The target was the HicB-like antitoxin of toxin-antitoxin system domain-containing protein from Lactobacillaceae.

Target sequence: MKDVKVVYPIIIIKDPNDKSVPYIVSIPNLGGYTQGTSIENSIEMGRDFIGLKVLDLIEDGGSVPKSVYSLPDTKPNELATLVDVNISAYRRQHDSHPVKKTVNIPNYLNEKGIESNLNFSQLLTKALEEKFGIKK

Starting minibinder: SEYLEAVKGFTPAEMLAVDKIQERFARGESEAEIEAAARDVAERFGIELIKRDGKYYLKKNGKPLPVV

In silico complex, binder last:
Amino acid sequence: MKDVKVVYPIIIIKDPNDKSVPYIVSIPNLGGYTQGTSIENSIEMGRDFIGLKVLDLIEDGGSVPKSVYSLPDTKPNELATLVDVNISAYRRQHDSHPVKKTVNIPNYLNEKGIESNLNFSQLLTKALEEKFGIKK
Amino acid sequence: SEYLEAVKGFTPAEMLAVDKIQERFARGESEAEIEAAARDVAERFGIELIKRDGKYYLKKNGKPLPVV
Repeated sequence: MKDVKVVYPIIIIKDPNDKSVPYIVSIPNLGGYTQGTSIENSIEMGRDFIGLKVLDLIEDGGSVPKSVYSLPDTKPNELATLVDVNISAYRRQHDSHPVKKTVNIPNYLNEKGIESNLNFSQLLTKALEEKFGIKK
Repeated sequence: SEYLEAVKGFTPAEMLAVDKIQERFARGESEAEIEAAARDVAERFGIELIKRDGKYYLKKNGKPLPVV
């Protein structure tokens, strides 16, 4: 089955008076907002919001708005761009069902983990989330 | 606006969760259902929930974000 992809515009709104979080990101066709620390981060945050929102709509049995291939009108402090999102890939990335992975670790670490009643799965999950910048 | 200032500091996942509560409130869900949803969001993301004058807010390090 081919991946499902959508396209929506985002509006990146510059706040000239806030140097730490200079951008607000509007996703007008999905009715949401997020933020950005740079143009690049704003696009990334907008893409993430779109992915989460569309996936949530699908899972709740709601209708997903059709893709939009035009840019909205903008004010002088705004920049609009189209953002594409692979919803099928996003669904895979946010699938929390557990899978088994067989790994080799040095035995001295295995023994320390067992002795301290370590949850190896939880530790690995947290390490992976940190590695890929995923906050839970 | 005050709402957009409060959006700063919230992740896309957090904003989606808040949007869903706002939609449930707009559909007429009870205060008990909305409070439970707001508490669940606060617990899930480790964010402080504030109830003030019958309204609910989520607070991180910035302006409290109005939920309803």

All structures and binding effects described here were computed, and none is an experimental finding.

The F10T, P12S, L16S, D19Y mutant was dropped, being predicted to bind far worse than the starting design. In binder helix 2, P12 had rested against target M45, D48 and F49, and L16 against target L52, K53 and D56. Two small polar serines probably covered this partly hydrophobic surface poorly, but no reliable complex emerged to show it.

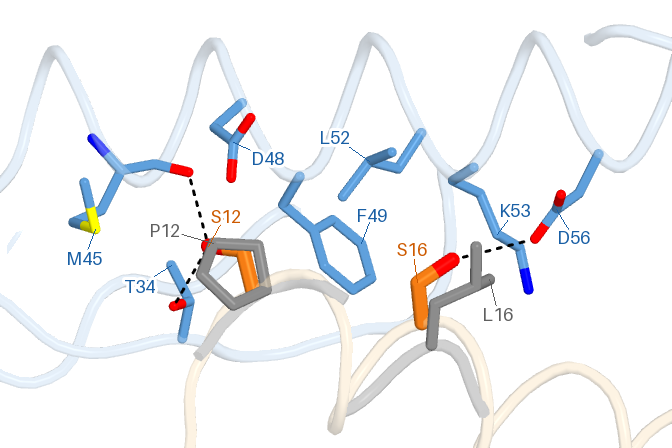
P12S and L16S, with old side chains gray, new ones orange, and target residues including M45, F49 and L52 blue. Here and below, any dashes link polar atoms that lie close in one sampled model; the text counts only contacts that most of the models share.

Given F10L, L16R, K60Y and P66L, the mutant was expected to fall far short of the current lead, still the starting design. Its placement was uncertain. Binder strand residues K60 and P66 had made no steady target contact, whereas arginine at position 16 may have brought an unfavorable positive charge beside target K53.

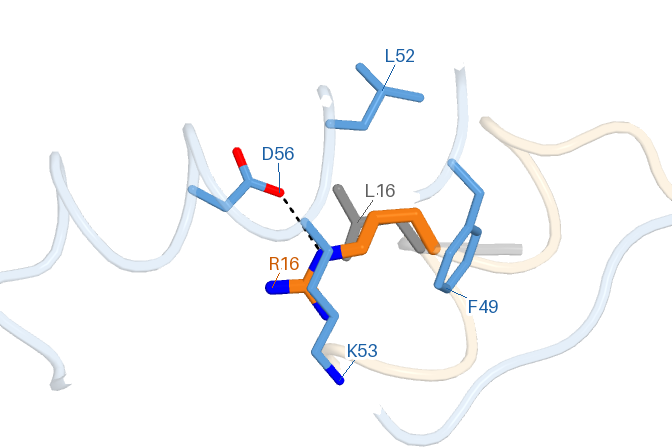
L16R with target F49, L52, K53 and D56.

K8H appeared highly detrimental to predicted binding. K8, in binder helix 1, had formed salt bridges with target D15 and D18, lain against V21 and I24, and hydrogen-bonded to the V21 backbone. Histidine is shorter and mostly uncharged, so it probably forfeited the salt bridges, although its position could not be established.

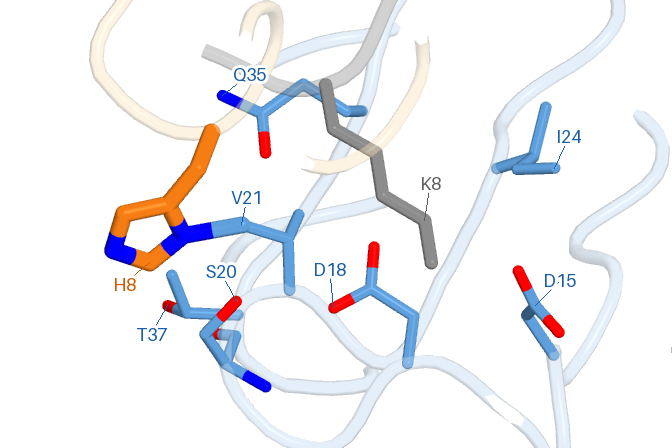
K8H with target D15, D18, V21 and I24.

Mutant V7L, G9S, F10Y, A13R behaved in the model as a weaker binder, with no well-defined binding mode. In binder helix 1, V7 had fitted against target I24, Y33 and T34, and the G9 backbone had hydrogen-bonded to target Q35. Larger side chains may have disturbed this fit, but no swap could be singled out.

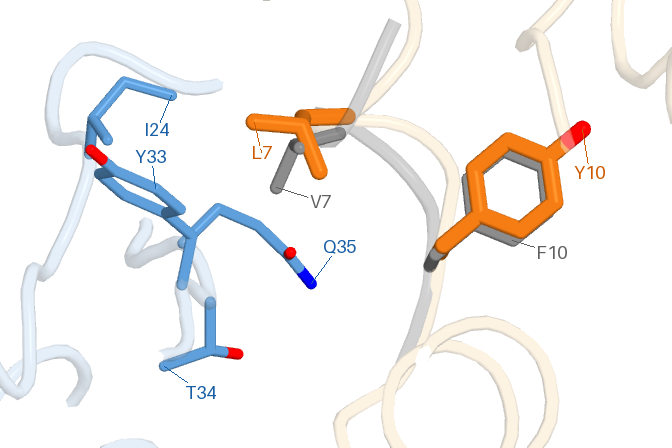
V7L and F10Y with target I24, Y33, T34 and Q35.

As a result of F10I and L16F, much predicted affinity was lost. Binder loop residue F10 had only grazed target T34, Q35 and M45. Branched isoleucine might have altered that loop, or the aromatic ring at position 16 might have crowded the target helix; the modelled complex was too uncertain to tell.

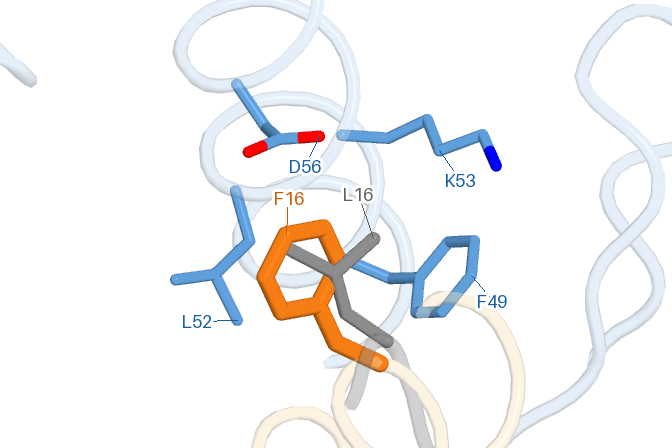
L16F with target F49, L52, K53 and D56.

The G9A, A13R, M15G, A38L mutant was discarded, with far worse predicted binding and no dependable placement. Glycine removed the side chain through which binder M15 met target F49, and may also have loosened helix 2. A38, in binder helix 3, had made no lasting target contact.

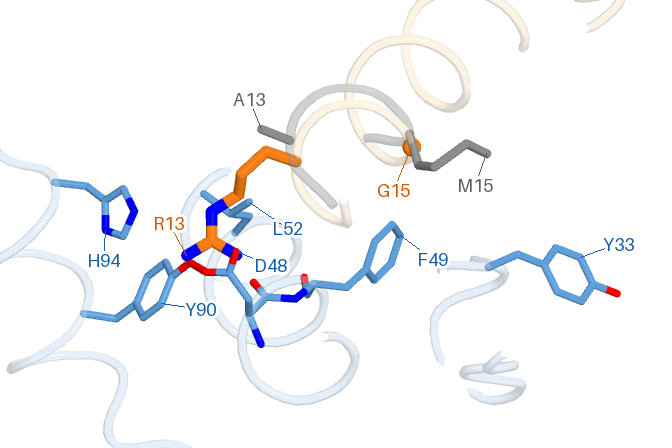
A13R and M15G, overlaid on the earlier design's pose, with target Y33, F49 and L52.

Given E5K, K8W, F10N and K20H, the mutant was expected to trail the current lead by a wide margin. Binder E5 had sat unfavorably near target D15 and D18. Any relief was probably outweighed by removing two salt-bridging lysines, K8 and K20, the latter paired with target D56 and D60. The new contacts were unresolved.

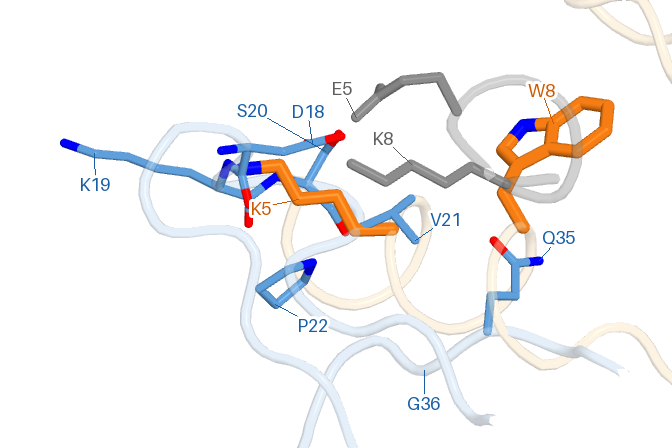
K8W and E5K, overlaid on the earlier design's pose, with target D18, K19 and V21.

L4Y with K20E appeared very harmful to modelled binding and gave no trustworthy complex. L4, in binder helix 1, had leaned on target Y33, where tyrosine might fit differently. Reversing the charge at position 20 plausibly turned attraction to target D56 and D60 into repulsion.

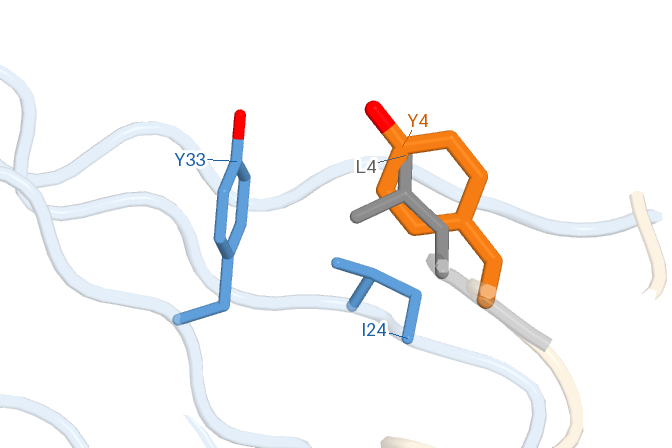
L4Y, overlaid on the earlier design's pose, with target I24 and Y33.

Mutant D19Q behaved as a greatly improved binder in the predictions and became the current lead. In binder helix 2, D19 had only brushed target G31, G32 and F49. Q19 hydrogen-bonded to the backbone of target L30 and G31, and to K53. Glutamine reaches farther than aspartate and can both donate and accept hydrogen bonds, which likely suited this site. Binder L4, P12 and M15 also gained packing against target I24, T34 and Y33, respectively, while L16 lost its contact with target D56.

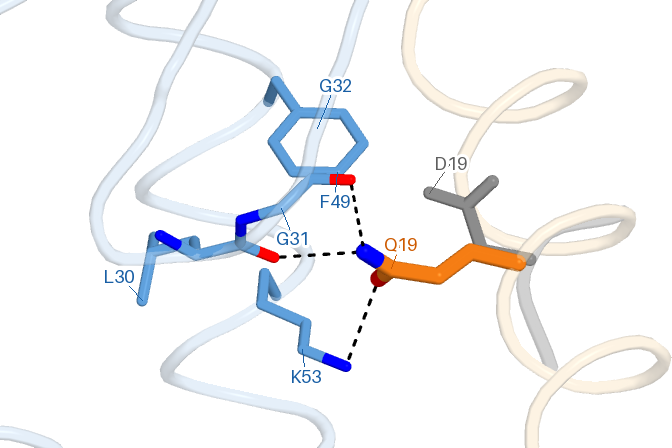
D19Q with target L30, G31, G32, F49 and K53.

As a result of G9A, M15L, L16N and E23N, computed affinity fell sharply, and the binding mode became unclear. Binder M15 had covered target Y33 and F49, and E23, farther along helix 2, had formed a salt bridge with target K53. Removing that charge while making position 16 polar could have weakened both pairing and packing.

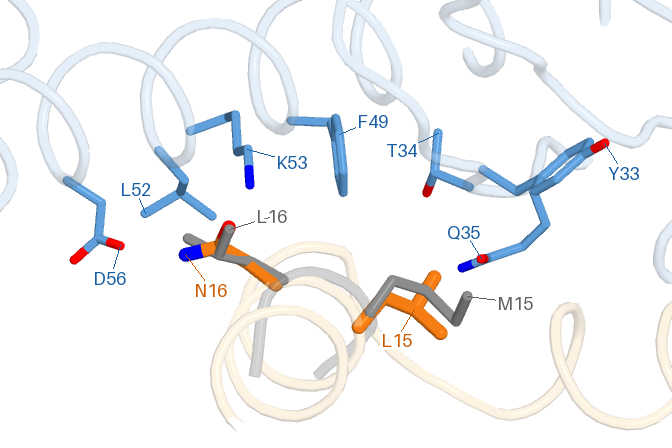
L16N and M15L with target Y33, F49, L52 and K53.

The K8H, Q19W mutant was rejected, with far weaker predicted binding and no reliable structure. K8H had already been damaging alone, so the cost of tryptophan was unknown, although its bulky ring seemed unlikely to reproduce the hydrogen bonds of binder Q19.

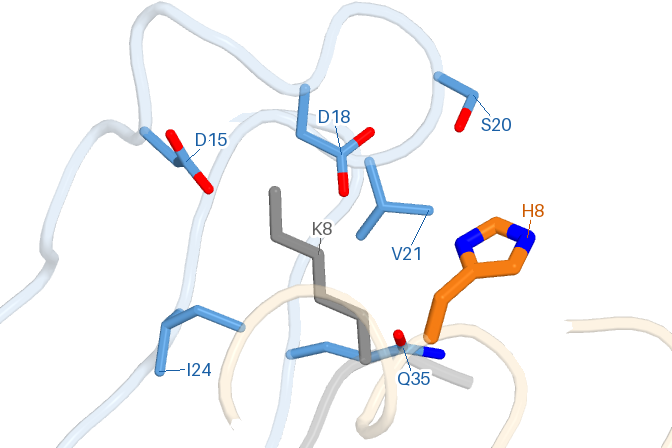
K8H with target D15, D18, V21 and I24.

Given G9A, A13R, F25Y and R44E, the mutant was expected to surpass the current lead, and all four swaps were carried forward. In binder helix 2, A13 had hardly reached target L52, whereas R13 packed against it, presumably through its long aliphatic stem. The other three new residues made no steady target contact, and binder K8, P12 and M15 lost packing against target D15, T34 and F49, respectively. R13 was a plausible but unproven source of the gain.

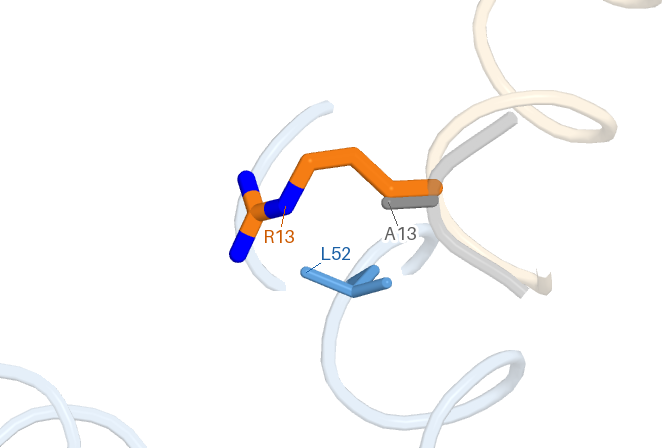
A13R with target L52.

G46D with K63R appeared beneficial to predicted binding, and this mutant became the current lead. Binder loop position 46 had no steady target contact before or after, and R63, in strand 3, only skimmed target D18. Binder R13 also came near the like-charged target K136. These contacts did not explain the improvement.

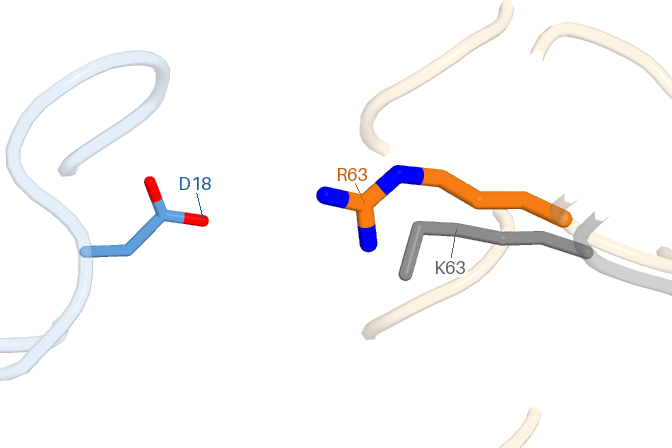
K63R with target D18.

Mutant V7I, Q19N behaved in the model as a poorer binder. Binder I7 still met target I24, Y33 and T34, while N19 kept the hydrogen-bond partners of glutamine and added packing against target F49. Binder L4 lost contact with target Y33, perhaps displaced by the larger I7, but the contacts offered no clear cause.

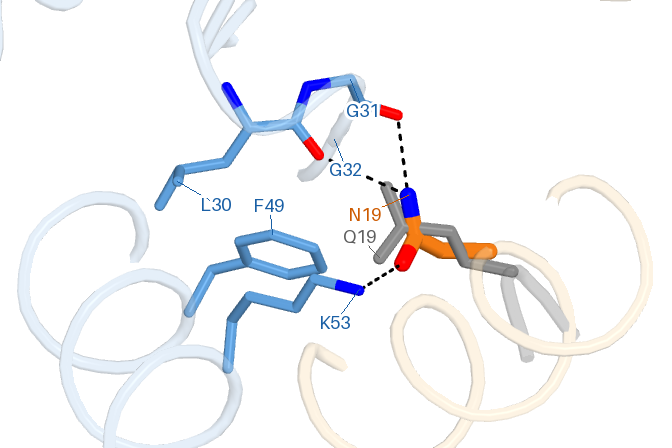
Q19N with target L30, G31, F49 and K53.

As a result of F10L, L16I, K20R and E23K, predicted affinity dropped steeply. Binder I16 touched more of the target helix, but R20 retained only the salt bridge to target D56. Position 23 gave up target K53 for D60, which binder R27 also engaged. Meanwhile binder V7 lost target I24 and T34, and Q19 lost its bond to target L30, suggesting that the new arrangement compromised the fit elsewhere.

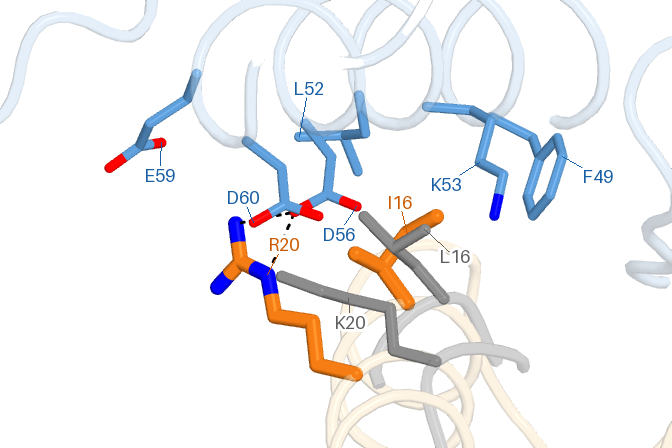
L16I and K20R with target L52, K53, D56 and D60.

The K8M, P12I, M15L, L16M mutant was set aside, being predicted to bind far worse, and could not be placed reliably. Methionine could not replace the charge that binder K8 offered target D15 and D18. The three helix 2 swaps stayed hydrophobic but may have matched the surface around target F49 less well.

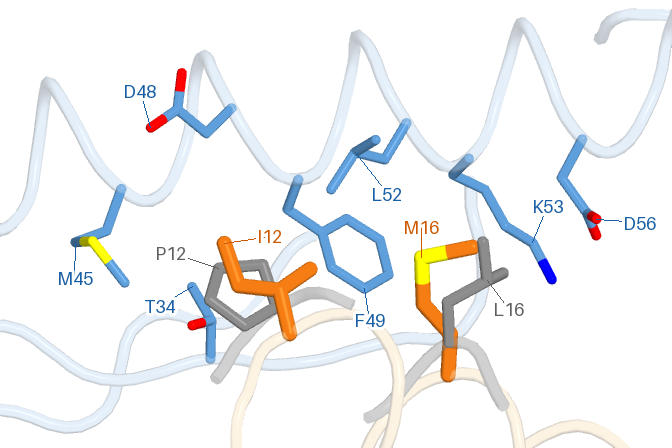
P12I and L16M with target M45, D48, F49 and L52.

Given L16V, Q19S, E23S and R24M, the mutant was expected to fall short of the current lead. Binder V16 maintained packing, and position 24 still lacked steady contact. S19 bonded to target K53 but no longer to the L30 and G31 backbone, and S23 lost the K53 salt bridge. These missing polar interactions probably contributed.

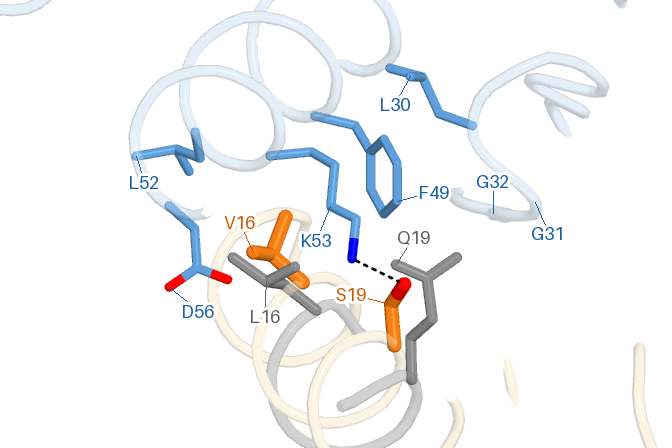
L16V and Q19S with target L30, G31, L52 and K53.

E5R, K8R, L16N and R63E together appeared strongly detrimental to computed binding. This was despite binder R5 removing the like-charge encounter with target D15 and D18, and R8 preserving both salt bridges. Binder N16 touched target F49 and L52 and hydrogen-bonded to D56, but no longer packed against K53. Binder Q19 also lost its bond to target K53, and V7 its contact with target I24. A polar residue at position 16 may have unsettled the interface, though that swap was not isolated.

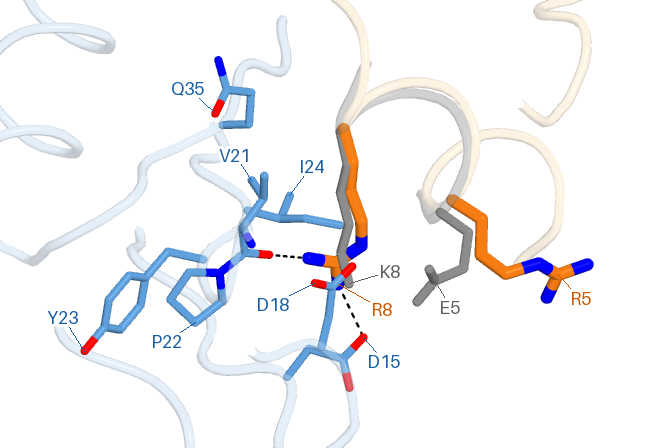
K8R and E5R with target D15, D18, V21 and I24.

The best design carried G9A, A13R, D19Q, F25Y, R44E, G46D and K63R. Its interface was modelled with confidence, and it was predicted to bind far better than the starting design.

Final sequence: SEYLEAVKAFTPREMLAVQKIQERYARGESEAEIEAAARDVAEEFDIELIKRDGKYYLKKNGRPLPVV

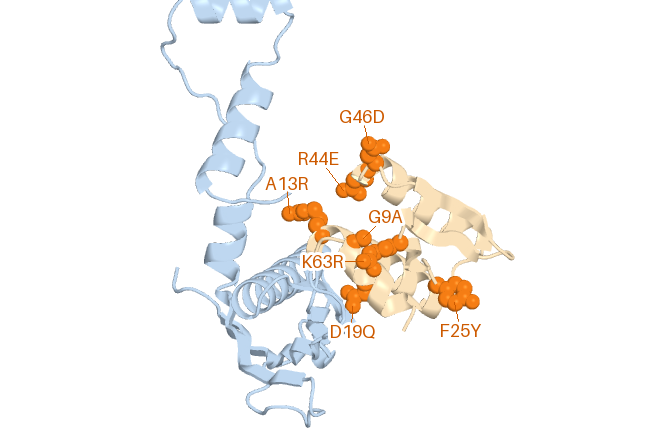
The final complex, with the target pale blue, the binder pale orange and side chains that differ from the start as orange spheres.

Overall, the predictions favored hydrophobic packing flanked by matched charges. In binder helix 1, this meant aliphatic L4 and V7 against target I24 and Y33, and a long, positive side chain at position 8 for target D15 and D18. In helix 2, it meant nonpolar P12, M15 and L16 over target Y33, M45, F49 and L52, possibly aided by R13, with positive K20 facing target D56 and D60 and negative E23 facing target K53. The clearest preferences, each isolated by a single swap, were lysine over histidine at binder position 8 and glutamine over aspartate at position 19, where the amide linked the target backbone to K53. Combined swaps argued more tentatively against removing or reversing the charges at binder positions 20 and 23, enlarging V7, shortening Q19, or replacing F10, P12, M15 or L16.